# Fitting an antibody Fv to a Streptomyces zinc-binding dehydrogenase

A protein surface made largely of helices and nonpolar side chains offers few charges to pair with, so a binder has to match its shape without stranding polar groups away from water. That was the problem at this site on a zinc-binding dehydrogenase from Streptomyces.

Target sequence: MKSGETVVMDGAAGGVGSVAVQIARHLGATVIGTASERNHEYLRSLGAEPVTYGEGFVERVRAVAKKGVDAAFDAAGKGSLSALV

Starting Fv: VH: QVQLVQSGAEVKKPGSSVKVSCKASGGSVSRNIISWVRQAPGQGLEWMGWIFSVIGETNYAQKFQGRVIITADESSNTAYMELNSLKSEDTAVYYCAKERLFIDELGGGTVEPWPDIWGQGTMVTVSS VL: DIVLTQTPLSLPVSLGDQASISCRSSQSLLHSDGNTFLHWYLQKPGQSPKLLIYKVSNRASGVPDRFSGSGSGTDFTLKISRVEAEDLGVYFCSQVSQNLRTTFGAGTKLELK

Every structure and binding effect described here was predicted by computation, not measured. Numbering runs sequentially along each chain, and each candidate was compared with the baseline, the best design up to that point.

## Heavy-chain p.Ile103Asp and p.Pro113Leu

In CDR-H3, Ile103 lay against target Gly15, while Pro113 had no lasting target contact. With aspartate and leucine in their places, predicted binding was improved, and the pair entered the baseline. Neither new residue engaged the target steadily, so the contacts did not explain the gain.

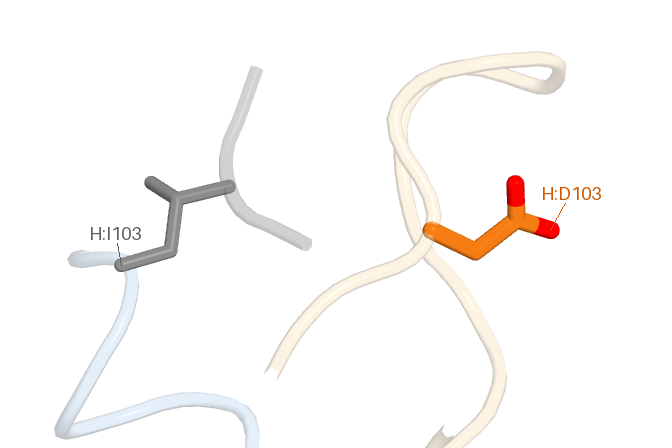
Heavy-chain p.Ile103Asp, with the old binder overlaid on the new pose, the old side chain gray and the new orange; target residues, blue in other close-ups, are too distant to appear. Only one of the repeated predictions is pictured each time, with dashes for its possible hydrogen bonds; the text counts only contacts that most of the models share.

## Heavy-chain p.Phe52Asn and light-chain p.Leu100Phe

Phe52 in CDR-H2 covered target Val16, Val19, Ala20 and Ile23, and Leu100 in CDR-L3 also met Ile23. This candidate came out far behind in the prediction. No reliable pose emerged. Putting a small amide on a nonpolar helix face was a plausible cause, although the two mutations were not separated.

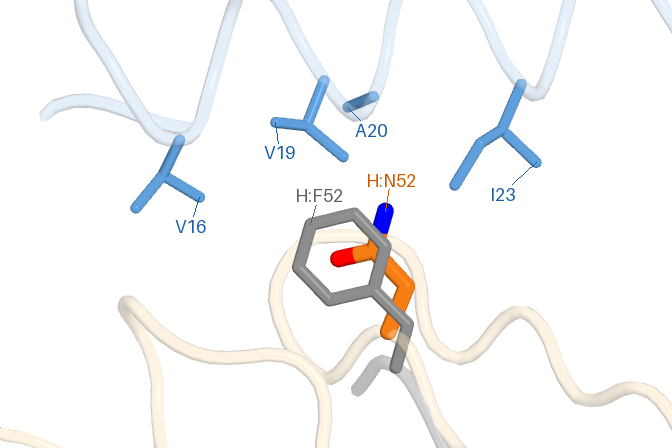
Heavy-chain p.Phe52Asn beside target Val16, Val19, Ala20 and Ile23.

## Heavy-chain p.Ile55Leu and p.Leu101Val, light-chain p.Thr36Pro

Ile55 in CDR-H2 nestled among target Met1, Met9, Ala20, Ile23 and Phe73. Leu101 in CDR-H3 touched target Val19, and Thr36 in CDR-L1 had no stable partner. Predicted binding was essentially unchanged, and the baseline stood. The pose shifted, but both heavy-chain replacements kept the same neighbors, suggesting that similar aliphatic shapes could serve.

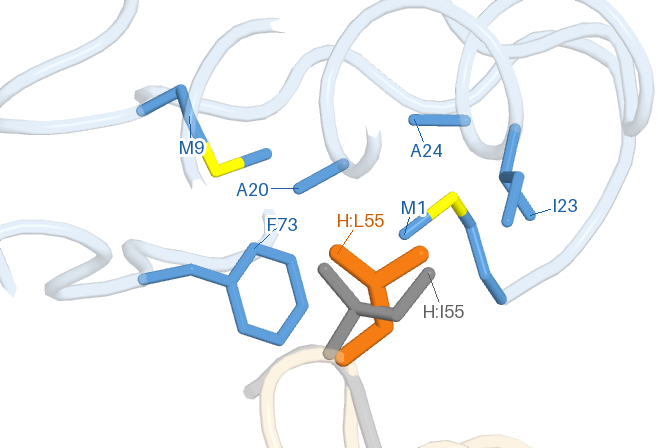
Heavy-chain p.Ile55Leu among target Met1, Met9, Ala20, Ile23 and Phe73.

## Light-chain p.Leu100Trp

Leu100 reached only target Ile23. Tryptophan was predicted to boost binding and was carried forward. It retained Ile23 and added target His26, probably because the broad indole could span neighboring turns of the helix.

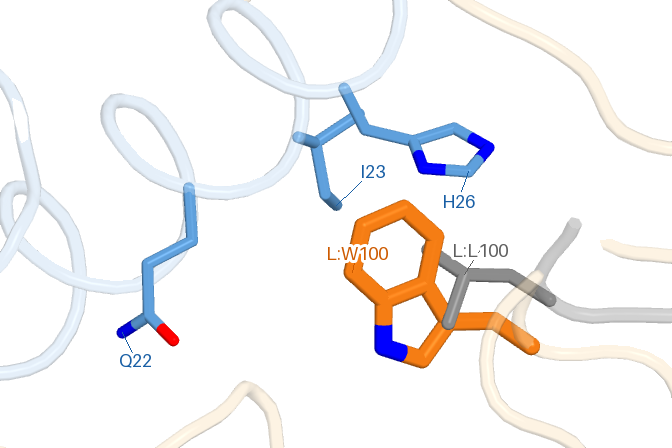
Light-chain p.Leu100Trp with target Gln22, Ile23 and His26.

## Heavy-chain p.Gly108Pro

Gly108 in CDR-H3 only grazed target Tyr42. Proline left predicted binding about the same and was not adopted. Its ring settled against Tyr42, and heavy-chain Glu57 gained packing with target Met1, but these additions apparently brought little net benefit.

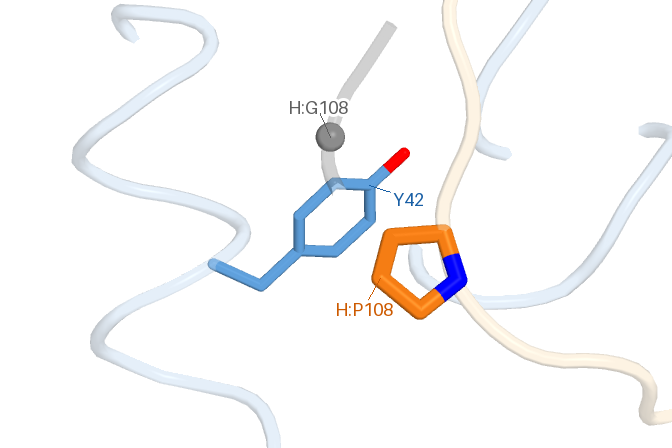
Heavy-chain p.Gly108Pro near target Tyr42, with the old binder overlaid on the new pose.

## Heavy-chain p.Arg31Ser and p.Glu57Arg

Arg31 in CDR-H1 donated a hydrogen bond to the backbone of target Ala75. Glu57 in CDR-H2 hydrogen-bonded to the backbone of target Met1 and leaned on Leu27. The pair was computed to be unfavorable and was dropped. Ser31 merely brushed target Val16, while Arg57 touched Met1 and Leu27 without the hydrogen bond. Heavy-chain Val111 also lost its backbone bond to target Gln22. These polar losses may have outweighed a new contact between heavy-chain Phe102 and target Val19.

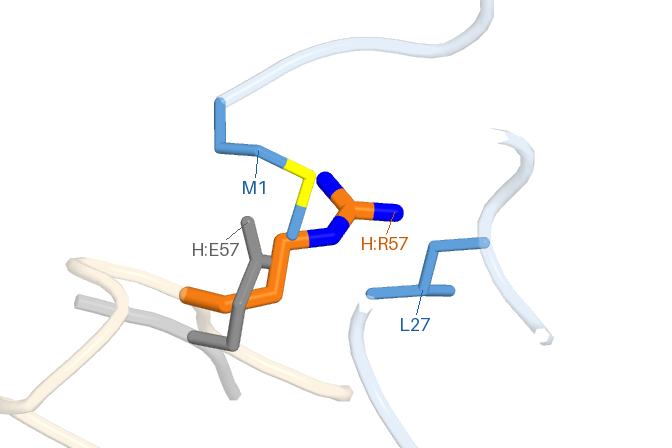
Heavy-chain p.Glu57Arg beside target Met1 and Leu27.

## Heavy-chain p.Phe52Tyr and p.Val111Gly

Phe52 sat on the nonpolar helix face, and Val111 in CDR-H3 contacted target Val19 and Gln22, bonding to the latter through its backbone. Predicted binding was much weaker. Tyr52 kept the ring contacts and hydrogen-bonded to the backbone of target Val16, whereas Gly111 scarcely reached its former partners. Lost valine packing, the cost of burying a hydroxyl, or both could have been responsible.

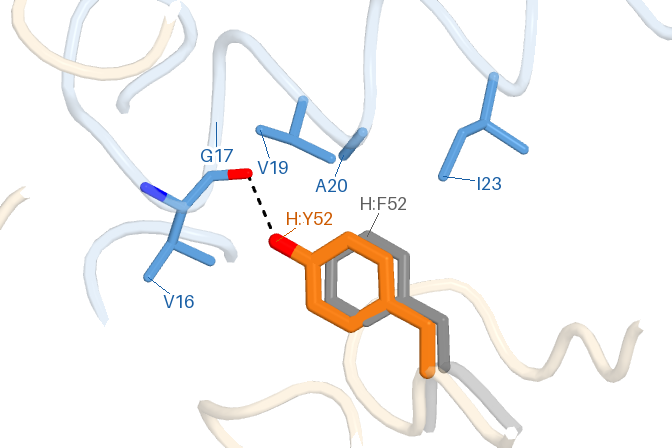
Heavy-chain p.Phe52Tyr with target Val16, Gly17, Val19, Ala20 and Ile23.

## Heavy-chain p.Arg31Gly

Here Arg31, with its bond to the target Ala75 backbone, was changed alone. Glycine was predicted to diminish binding and was not kept. Only a glancing contact with target Val16 remained, which suggested that this position needed enough reach to engage the Ala75 loop.

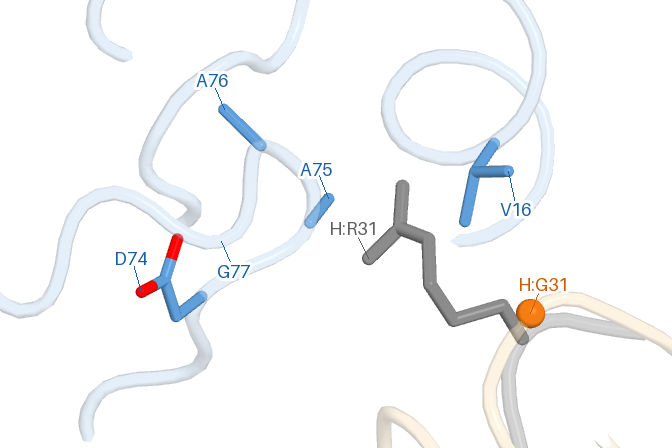
Heavy-chain p.Arg31Gly near target Val16 and Asp74 through Gly77.

## Heavy-chain p.Ile55Trp, p.Leu101Lys and p.Gly109Gln

Ile55 occupied the hollow around target Met9 and Phe73, Leu101 rested on target Val19, and the backbone of Gly109 in CDR-H3 bonded to target Gln22. The prediction put this candidate far behind, with no trustworthy pose. Crowding by the indole or a charge beside Val19 could explain that, but no single mutation could be blamed.

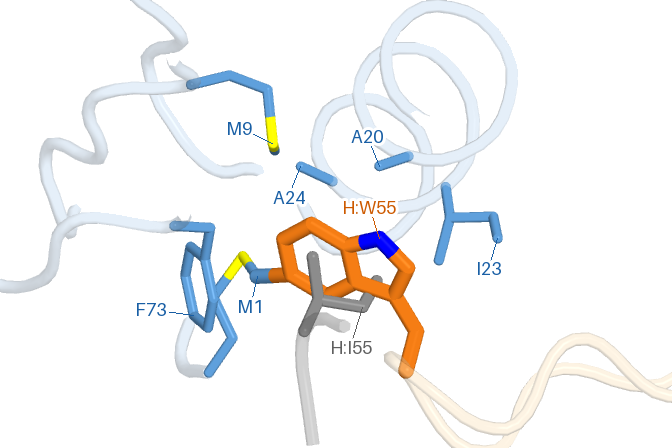
Heavy-chain p.Ile55Trp among target Met1, Met9, Ala20, Ile23 and Phe73.

## Heavy-chain p.Arg31Met and p.Gly107Tyr

Arg31 held the target Ala75 backbone, while Gly107 in CDR-H3 skimmed target Tyr42. The candidate came out about level in the prediction, so the baseline stayed. Met31 lay against target Val16 and Ala75, and Tyr107 against Tyr42. Packing by a long side chain may have replaced the hydrogen bond, or the tyrosine may have offset a loss.

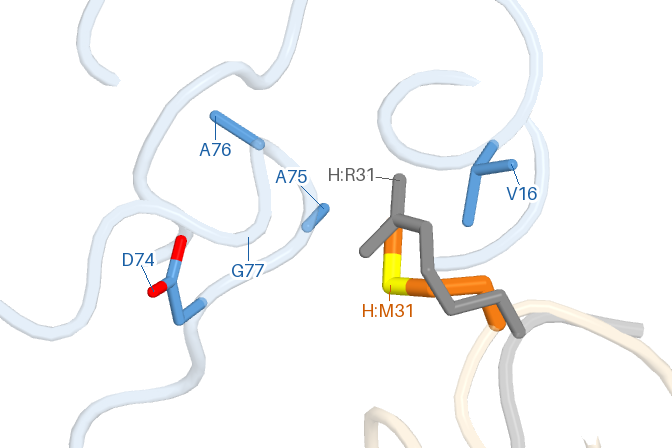
Heavy-chain p.Arg31Met near target Val16 and Asp74 through Gly77.

## Heavy-chain p.Phe52Tyr and p.Gly109Ser

Phe52 contacted target Val16, Val19, Ala20 and Ile23, and the Gly109 backbone bonded to target Gln22. Predicted binding was sharply reduced. Ser109 preserved its bond, while Tyr52 traded packing on Val16 for a hydrogen bond to that residue's backbone. Both tyrosine-52 candidates had now fared badly, hinting that the bond did not repay stripping water from the hydroxyl, though neither tested tyrosine alone.

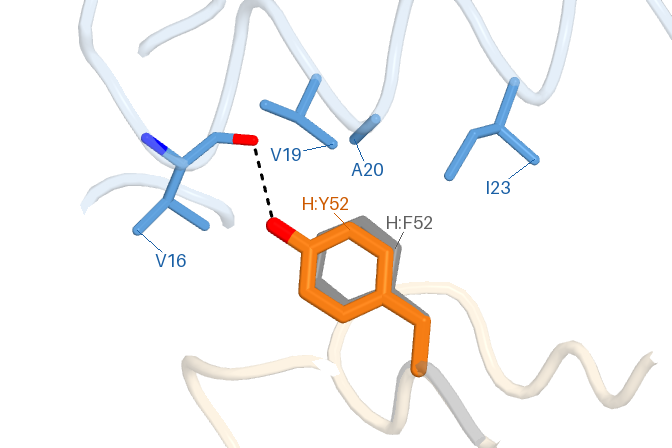
Heavy-chain p.Phe52Tyr against target Val16, Val19, Ala20 and Ile23.

## Heavy-chain p.Gly108Pro and p.Gly109Gln, light-chain p.Ser97Thr

Gly108 hardly met target Tyr42, Gly109 bonded to target Gln22, and Ser97 in CDR-L3 made no persistent contact. Together the mutations were computed to be favorable, and all three joined the baseline. The Pro108 backbone now hydrogen-bonded to Gln22 and Tyr42, Gln109 rested on Tyr42, and heavy-chain Leu106 reached target Asn39 and Tyr42. Thr97 still had no steady partner. Replacing adjacent glycines may have settled the loop into a better-fitting shape, for which proline alone had apparently not sufficed.

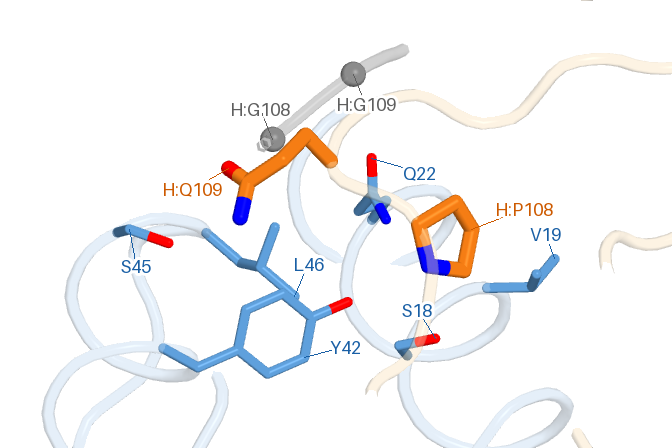
Heavy-chain p.Gly108Pro and p.Gly109Gln near target Gln22, Tyr42 and Ser45, with the old binder overlaid on the new pose.

## Heavy-chain p.Phe52Thr and p.Gln109Trp

Phe52 spanned the target helix from Val16 to Ile23, and Gln109 lay on target Tyr42. These mutations were predicted to diminish binding greatly and were discarded. Without a dependable pose the cause was uncertain: threonine probably covered too little of the helix, and tryptophan may have disturbed CDR-H3.

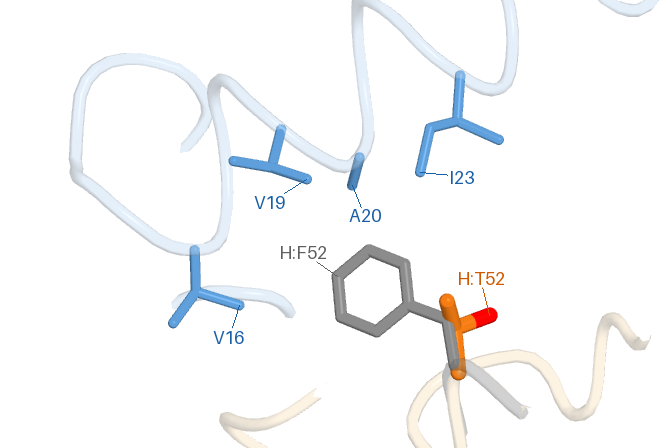
Heavy-chain p.Phe52Thr beside target Val16, Val19, Ala20 and Ile23, with the variant overlaid on the earlier pose.

## Heavy-chain p.Asp103Gly and p.Gly107Leu

Asp103 had no consistent target contact, whereas the Gly107 backbone hydrogen-bonded to target Tyr42 and the target Ala13 backbone. The candidate came out ahead in the prediction and became the baseline. Leu107 exchanged those bonds for packing against Tyr42, and heavy-chain Phe102 gained target Gly15 and Val19. Meanwhile, heavy-chain Leu106 let go of target Asn39 and Tyr42, and heavy-chain Val54 of target Val16. The loop seemed to have found better nonpolar packing overall, through either mutation or both.

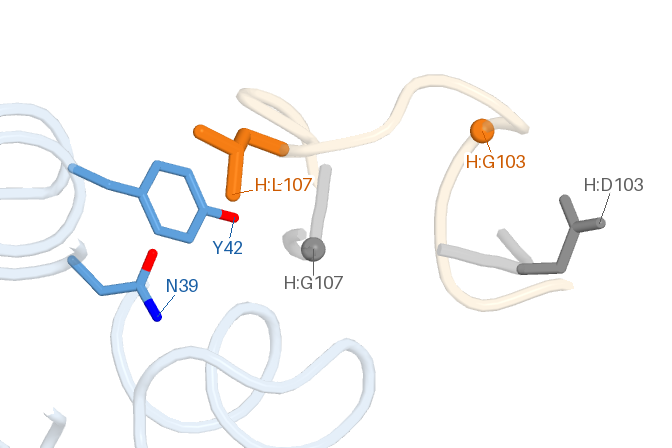
Heavy-chain p.Gly107Leu and p.Asp103Gly with target Asn39 and Tyr42, the old binder overlaid on the new pose.

## Heavy-chain p.Phe102Tyr

Phe102 in CDR-H3 lay over target Gly15 and Val19. With tyrosine, predicted binding was effectively unchanged, and phenylalanine stayed. The ring kept both contacts, so the hydroxyl appeared to be tolerated without contributing.

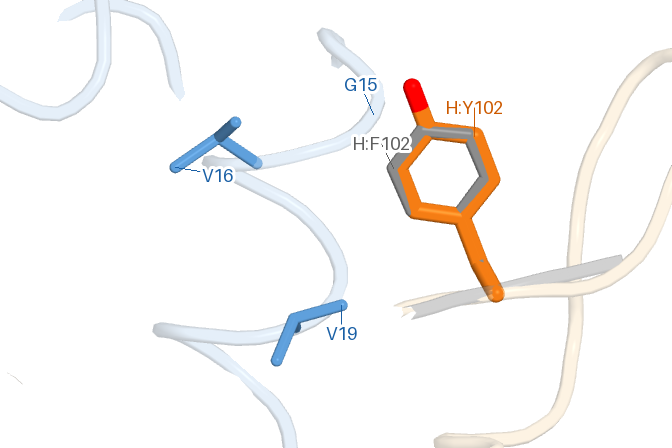
Heavy-chain p.Phe102Tyr beside target Gly15, Val16 and Val19.

## The resulting design and what the target wanted

The best design came from the candidate that added heavy-chain p.Asp103Gly and p.Gly107Leu. Relative to the start, it carried heavy-chain p.Ile103Gly, p.Gly107Leu, p.Gly108Pro, p.Gly109Gln and p.Pro113Leu, with light-chain p.Ser97Thr and p.Leu100Trp. Its predicted binding was far stronger, and its interface was modelled with confidence.

Final Fv: VH: QVQLVQSGAEVKKPGSSVKVSCKASGGSVSRNIISWVRQAPGQGLEWMGWIFSVIGETNYAQKFQGRVIITADESSNTAYMELNSLKSEDTAVYYCAKERLFGDELLPQTVELWPDIWGQGTMVTVSS VL: DIVLTQTPLSLPVSLGDQASISCRSSQSLLHSDGNTFLHWYLQKPGQSPKLLIYKVSNRASGVPDRFSGSGSGTDFTLKISRVEAEDLGVYFCSQVTQNWRTTFGAGTKLELK

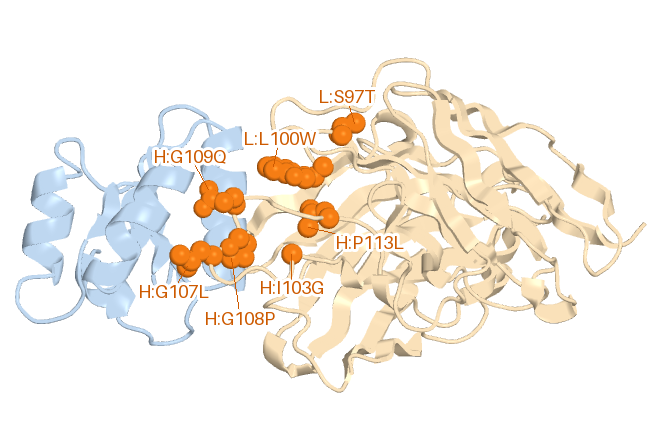
The whole final complex, with the target pale blue, the binder pale orange and side chains that differ from the start as orange spheres.

The predictions favored a nonpolar core over the target helix from Gly15 to Ile23: heavy-chain Phe52, medium aliphatic residues at heavy-chain 55, 101 and 111, and an aromatic ring at heavy-chain 102. Around it, they favored light-chain Trp100 reaching target His26, a long side chain at heavy-chain 31 reaching target Ala75, and probably heavy-chain Glu57 bonding to the target Met1 backbone. Near target Tyr42, they preferred heavy-chain Leu107, Pro108 and Gln109 to a run of glycines, with Gln109 ultimately hydrogen-bonding to target Ser45, although those gains came only in combinations.

They disfavored short side chains at heavy-chain 31 and every candidate that replaced heavy-chain Phe52, even with tyrosine. Heavy-chain bulk at 55, charge at 101 and glycine at 111 also looked worth avoiding, with the caution that these, like the Phe52 replacements, were only seen alongside other mutations.